# Side-chain substitutions in a minibinder against RuvC

The surface of the actinomycete crossover junction endodeoxyribonuclease RuvC mixes arginines, exposed nonpolar side chains and glycine-rich loops. A binder has to cover the greasy patches without leaving nearby charges or backbone polar groups buried and unpaired. All structures here were predicted, and the binding outcomes were computed from their interfaces, not measured.

Target sequence: MRVLGVDPGLTRCGIGVVEGVPGRPLRMIAVGVIRTPSGDPIHQRLLTIQTELEDWLHHHDPDAIAVERMFARGDVSTIMGTAQASAVPMLAAARRGIPLALHTPSEVKAAVTGNGRADKAQVTAMVMRVLSLQERPTPADAADALALAICHVWRGGAAARLAGAVDDNRVADALDAARRQQRATPNRWEQAVAEHRAGGGNQAVAAARRQAVRRGSGIR

Starting 87-residue binder, the first baseline: SDEAFDLVFEIAEKLSPETREAYYDYMKENVILDDDDPDFPFRVSIATLQFFYENGIDLDLDYSEDIIDPDELIEAKLRAIKEKLLQ

Substitutions always refer to the binder.

## Y23W/N30Y/P70L

According to the structural model, Y23W/N30Y/P70L greatly decreased binding. Y23 had rested on target W189, N30 had grazed the P22–R24 loop, and P70, in the fourth helix, had lain against target A125, M126 and R129. The variant could not be placed reliably, so the cause stayed unresolved.

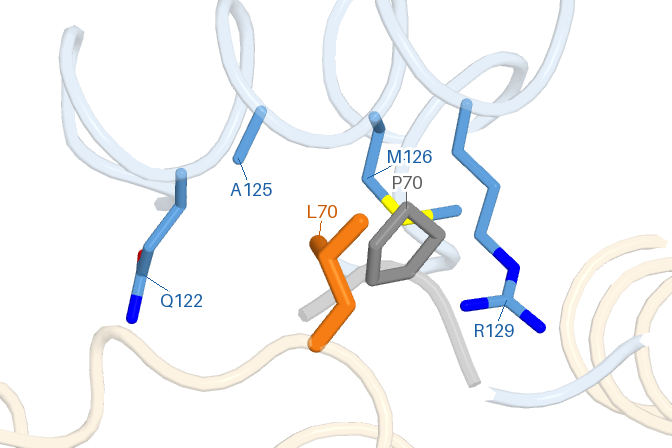
P70L beside target Q122, A125, M126 and R129, with the old side chain gray, the new one orange and the target blue. Throughout, dashed lines are the polar contacts of just the one model drawn; a bond that most other predictions lack is treated as absent in the text.

## V8Y/Y24G/R43A

With V8Y/Y24G/R43A, the target was expected to be held far more weakly. V8 and Y24 had both touched target W189, and R43 had leaned on target P25. No dependable complex emerged. Glycine could have weakened the second helix, but that effect was not isolated.

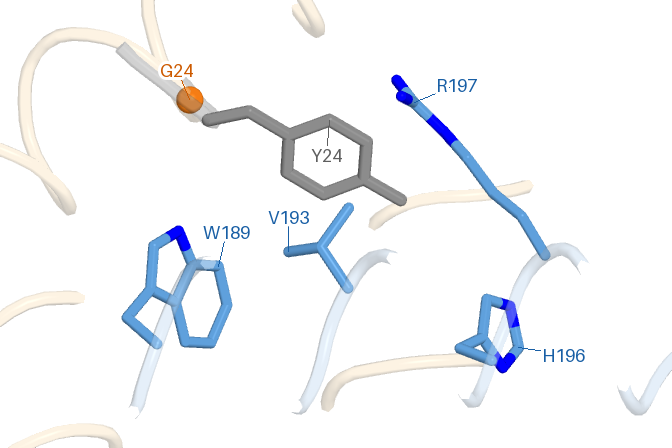
Y24G laid onto the earlier pose, near target W189, V193, H196 and R197.

## I46L

I46L probably left the binder gripping more tightly, by prediction. In the third helix, isoleucine had contacted target W154, while leucine reached T113 as well. The binder shifted, bringing L49 against target G114 and letting Q50 hydrogen-bond to the target's A111 backbone. Moving the branch outward may have improved the fit. This became the baseline.

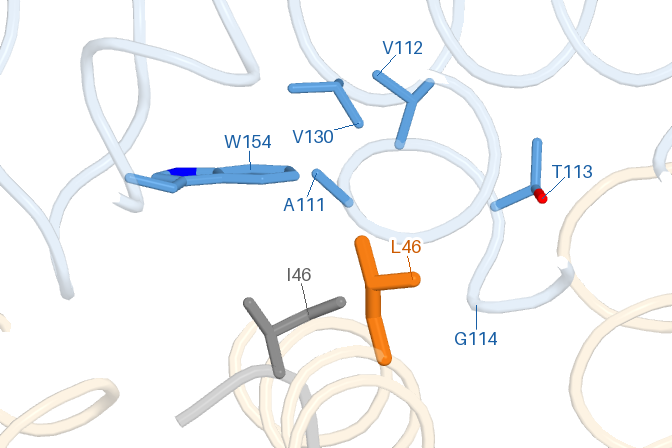
I46L among target A111, T113, G114 and W154.

## Y24H/L33Q/E54T

Under Y24H/L33Q/E54T, predicted affinity held roughly steady. H24 kept target W189 and V193, loop residue Q33 formed a backbone hydrogen bond with target G23, and T54 gave up the salt bridge to target R155. Gains and losses may have cancelled. The baseline stayed.

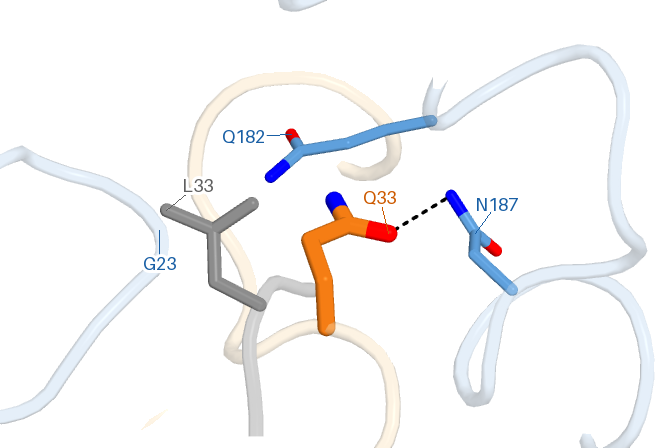
L33Q near target G23, Q182 and N187, with the old binder laid onto the new pose.

## F40V/Q50H/Y63K

Modelled binding after F40V/Q50H/Y63K was stronger. In the third helix, H50 retained the hydrogen bond to the target's A111 backbone and added contact with W154. V40 let go of target R188 and W189, and K63 of N115 and Q122. The histidine ring plausibly helped, though the pose also moved. All three were carried forward.

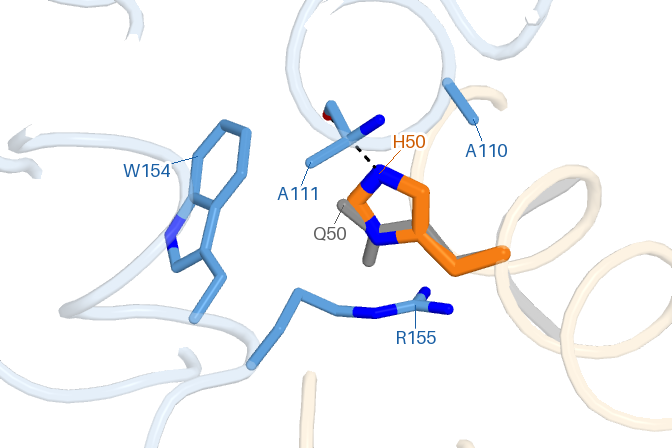
Q50H near target A110, A111, W154 and R155, with the old binder laid onto the new pose.

## M27L/R43M/K77N

The model indicated that M27L/R43M/K77N increased binding. M43 traded arginine's hydrogen bond to target G23 for broader contact across G23, R24, P25 and W154. N77 hydrogen-bonded to the target's T113 backbone, whereas lysine had only brushed G114, and L27 left target W189. Shedding positive charges near an arginine-rich surface may also have helped. The set became the baseline.

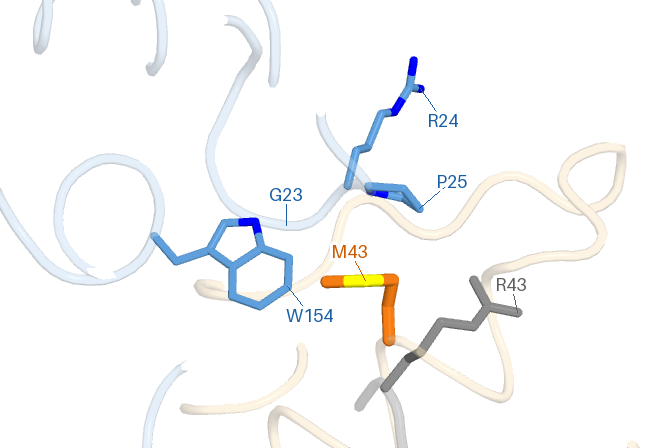
R43M against target G23, R24, P25 and W154.

## L49K

Were L49K adopted, the target was predicted to be held much more weakly. Leucine had covered target G114, and lysine hydrogen-bonded to its backbone instead. Meanwhile, binder L46 lost target T113 and H50 lost target A111. A charged group here apparently disrupted the neighbouring contacts, at a cost the new bond did not repay.

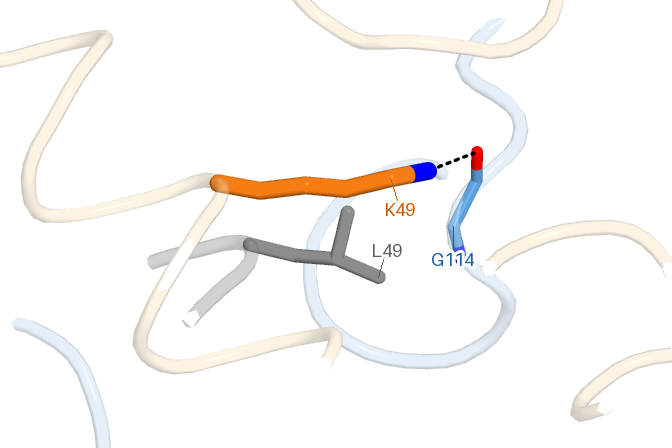
L49K at target G114, with the old binder laid onto the new pose.

## I32K/D35P/E54R

In the prediction, I32K/D35P/E54R probably left the binder attached less tightly. K32 stayed beside target R24 but lost the backbone bond to G23, P35 released target N187 and R188, and R54 forfeited the salt bridge to target R155. Added positive charge near arginines was a plausible liability. The baseline stayed.

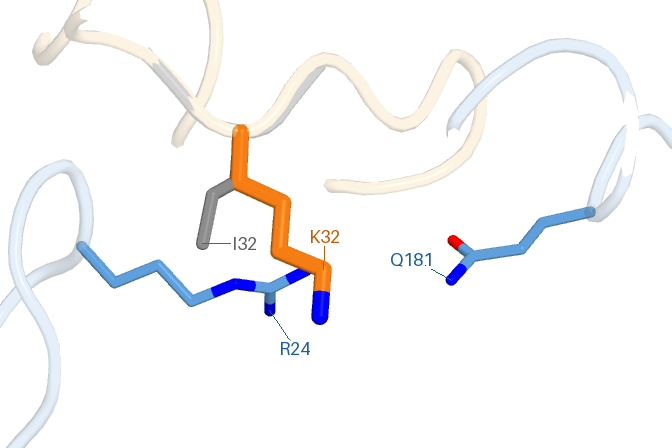
I32K near target R24 and Q181, with the old binder laid onto the new pose.

## V44A/S64N/P70L

Under V44A/S64N/P70L, computed affinity fell steeply, and no trustworthy pose was found. V44 had touched target W189, and the S64 backbone had bonded to target Q122. Both variants containing P70L had now lost a reliable pose, suggesting that compact proline suited the target's A125/M126/R129 patch, although it was never changed alone.

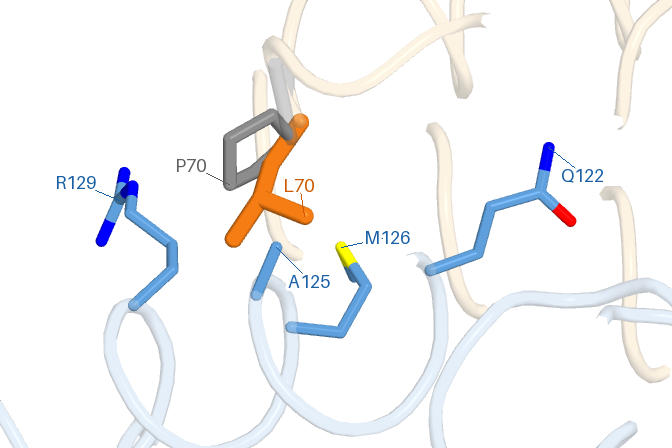
P70L laid onto the earlier pose, beside target Q122, A125, M126 and R129.

## F9M/E21D/N77S

Predicted binding after F9M/E21D/N77S was about the same. M9, in the first helix, moved from target W189, A192 and V193 to V205, and D21 preserved the salt bridge to target R197. S77 lost the bond to target T113, which therefore seemed dispensable in this combination. The baseline was retained.

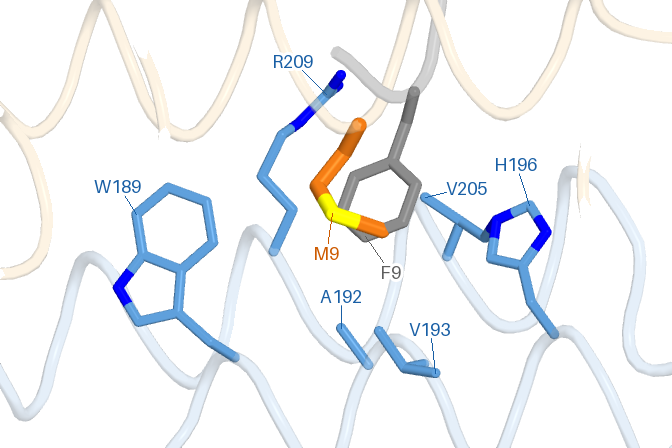
F9M near target W189, A192, V193 and V205.

## E21K/L46F

According to the model, E21K/L46F sharply decreased binding. K21 broke the salt bridge to target R197. F46 kept target T113 and W154 and added V112 and M126, but the binder shifted and lost contacts with target R188 and H196. Either charge reversal or ring bulk could have been responsible.

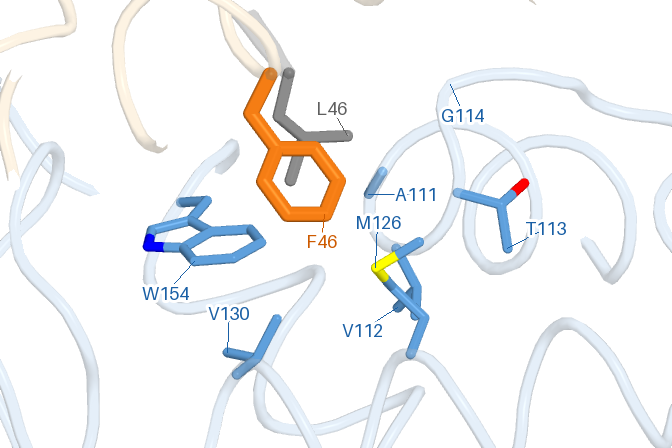
L46F among target V112, T113, M126 and W154, with the old binder laid onto the new pose.

## D2S/F5L/L46I

With D2S/F5L/L46I, the target was expected to be held about as tightly. S2 and L5 lost target R188, and I46 lost target T113, while binder D37 gained a salt bridge to target R24. Leucine's earlier advantage thus appeared to depend on context, or was offset here. Nothing was carried forward.

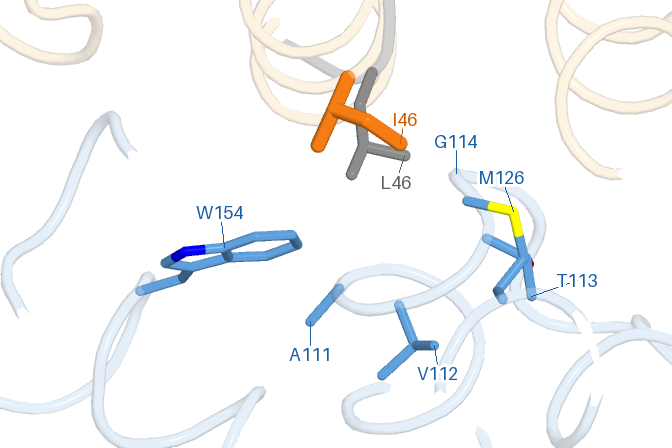
L46I near target T113, M126 and W154.

## E29D/F42Q/I74M

E29D/F42Q/I74M probably left the binder far weaker, as modelled, and its placement was uncertain. The E29 backbone had bonded to target R179. F42 had covered target M126, R129 and V130, with I74 also on M126. Polar glutamine would suit that largely nonpolar patch poorly, though its share of the loss was unknown.

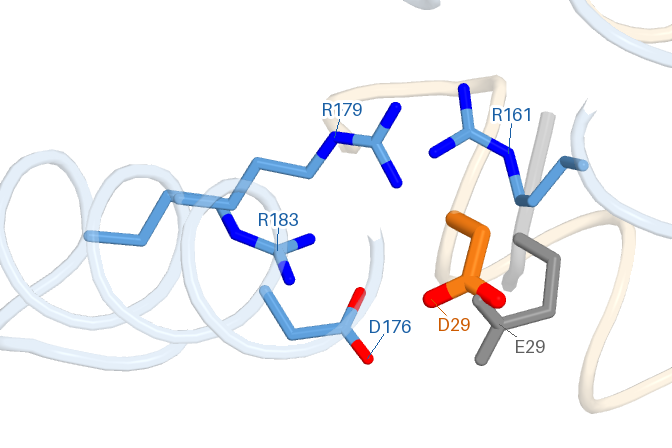
E29D near target R161, D176, R179 and R183.

## L33F/V44I/L46F

Under L33F/V44I/L46F, predicted affinity dropped heavily. F33 kept leucine's contacts, I44 lost target W189, and F46 exchanged target T113 for V112 and M126. Binder Y53 also lost its hydrogen bond to target S106. This second large decline involving F46 suggested that the ring was too bulky, without isolating it.

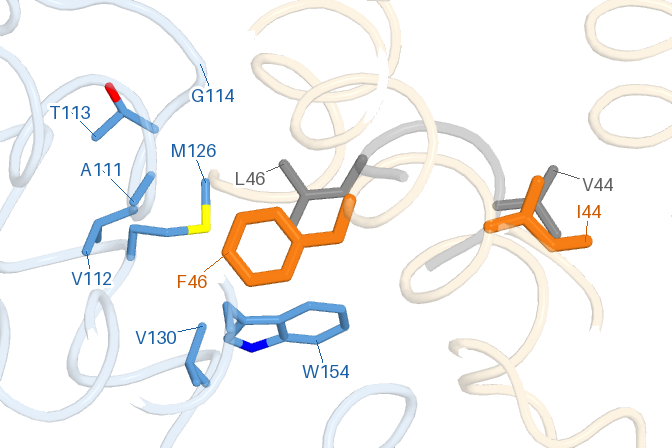
L46F and V44I, with target V112, T113, M126 and W154.

## D6L/Y24I

Computed binding after D6L/Y24I was essentially unchanged. L6 settled on target R209 and A212, while I24 lost tyrosine's hydrogen bond to target H196 and only skimmed V193 and R197. As with histidine earlier, tyrosine looked replaceable here. The baseline stayed.

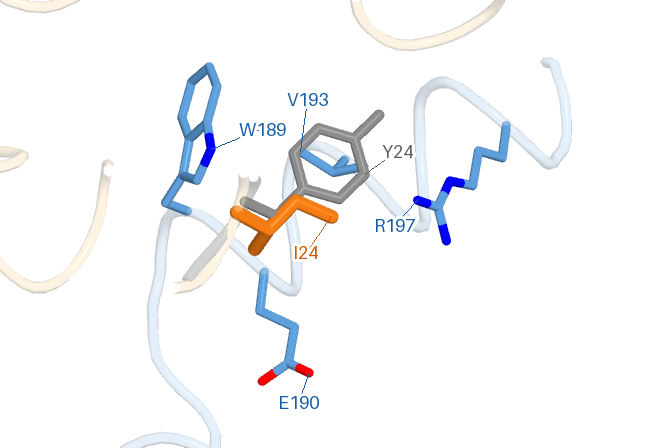
Y24I near target W189, V193 and R197, with the old binder laid onto the new pose.

## D6Y/E13Y/N30Q

The model showed D6Y/E13Y/N30Q leaving binding largely unaffected. Y6 lay on target A208, R209 and A212, Y13 on H196, G201 and V205, and Q30 hydrogen-bonded to target R155. Salt bridges lost to target R129 and R188 may have offset these additions. The baseline was kept.

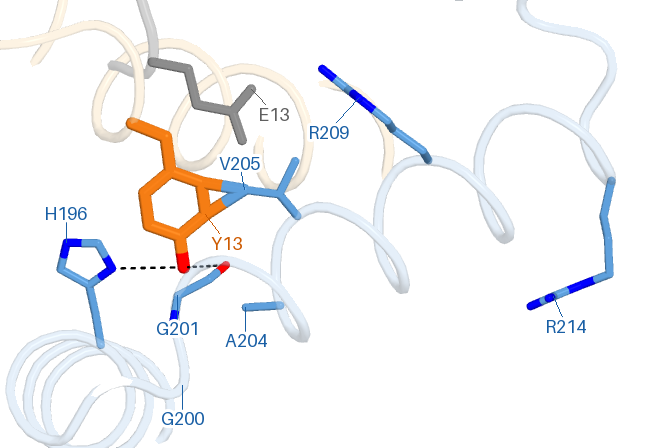
E13Y near target H196, G201 and V205.

## E54D/I68T

With E54D/I68T, the target was predicted to be held more tightly. The shorter D54 kept the salt bridge to target R155, and loop residue T68 stayed on target A121. As the pose shifted, binder Y26 bonded to R155 and L73 reached target M126, while salt bridges to target R188 and R197 disappeared. Reseating may explain the gain, which neither substitution could claim alone. Both were kept.

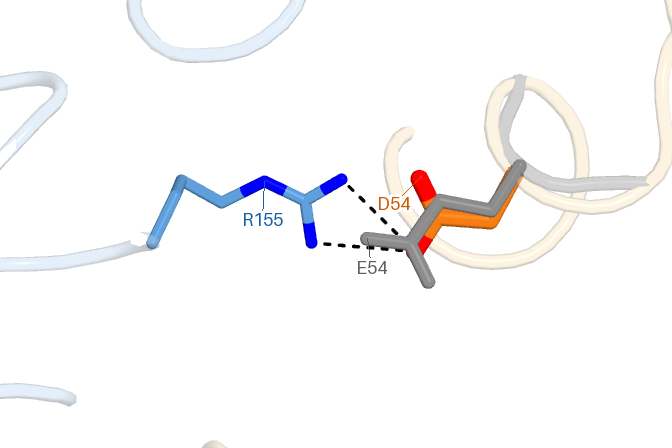
E54D at target R155, with the old binder laid onto the new pose.

## The resulting design

The best design combined F40V, M27L, R43M, I46L, Q50H, E54D, Y63K, I68T and K77N. Its interface was confidently modelled, and its predicted binding was far stronger than at the start.

Final sequence: SDEAFDLVFEIAEKLSPETREAYYDYLKENVILDDDDPDVPFMVSLATLHFFYDNGIDLDLDKSEDITDPDELIEANLRAIKEKLLQ

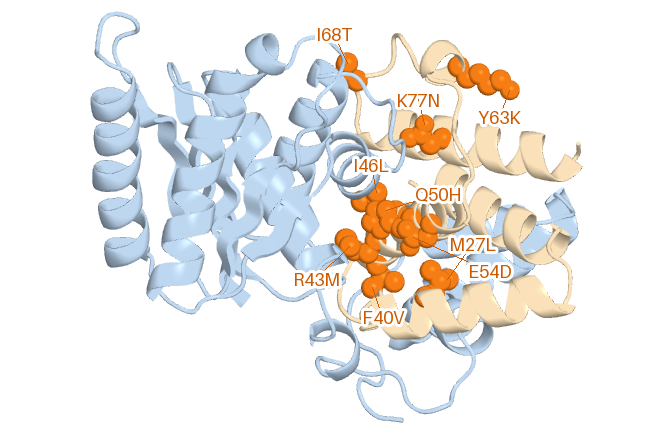
The final complex, with the target pale blue, the binder pale orange and the substituted side chains as orange spheres.

## What the predictions favored

The binder's third and fourth helices carried the most persistent contacts. The predictions favored nonpolar F42, L73 and I74 with compact P70 around target M126, and medium-sized hydrophobic M43 and L46 against target W154. Uncharged L49 covered target G114, while H50, Y53 and N77 supplied hydrogen bonds along target S106–T113. Acidic D34, D39, D54 and D58 paired with target R24, R129, R155 and R117, respectively. Many of these positions were never tested alone.

The first two helices made less settled contacts: the region around target W189 dominated initially, but V166, V171, L175 and R209 were their main nonpolar and peripheral partners at the end. Extra contacts from the first helix brought no clear predicted gain.

The predictions argued most directly against lysine at binder position 49. On evidence from combined substitutions, they also disfavored phenylalanine at 46, leucine at 70, glutamine at 42, changes to V44, and positive charges facing the target's arginines.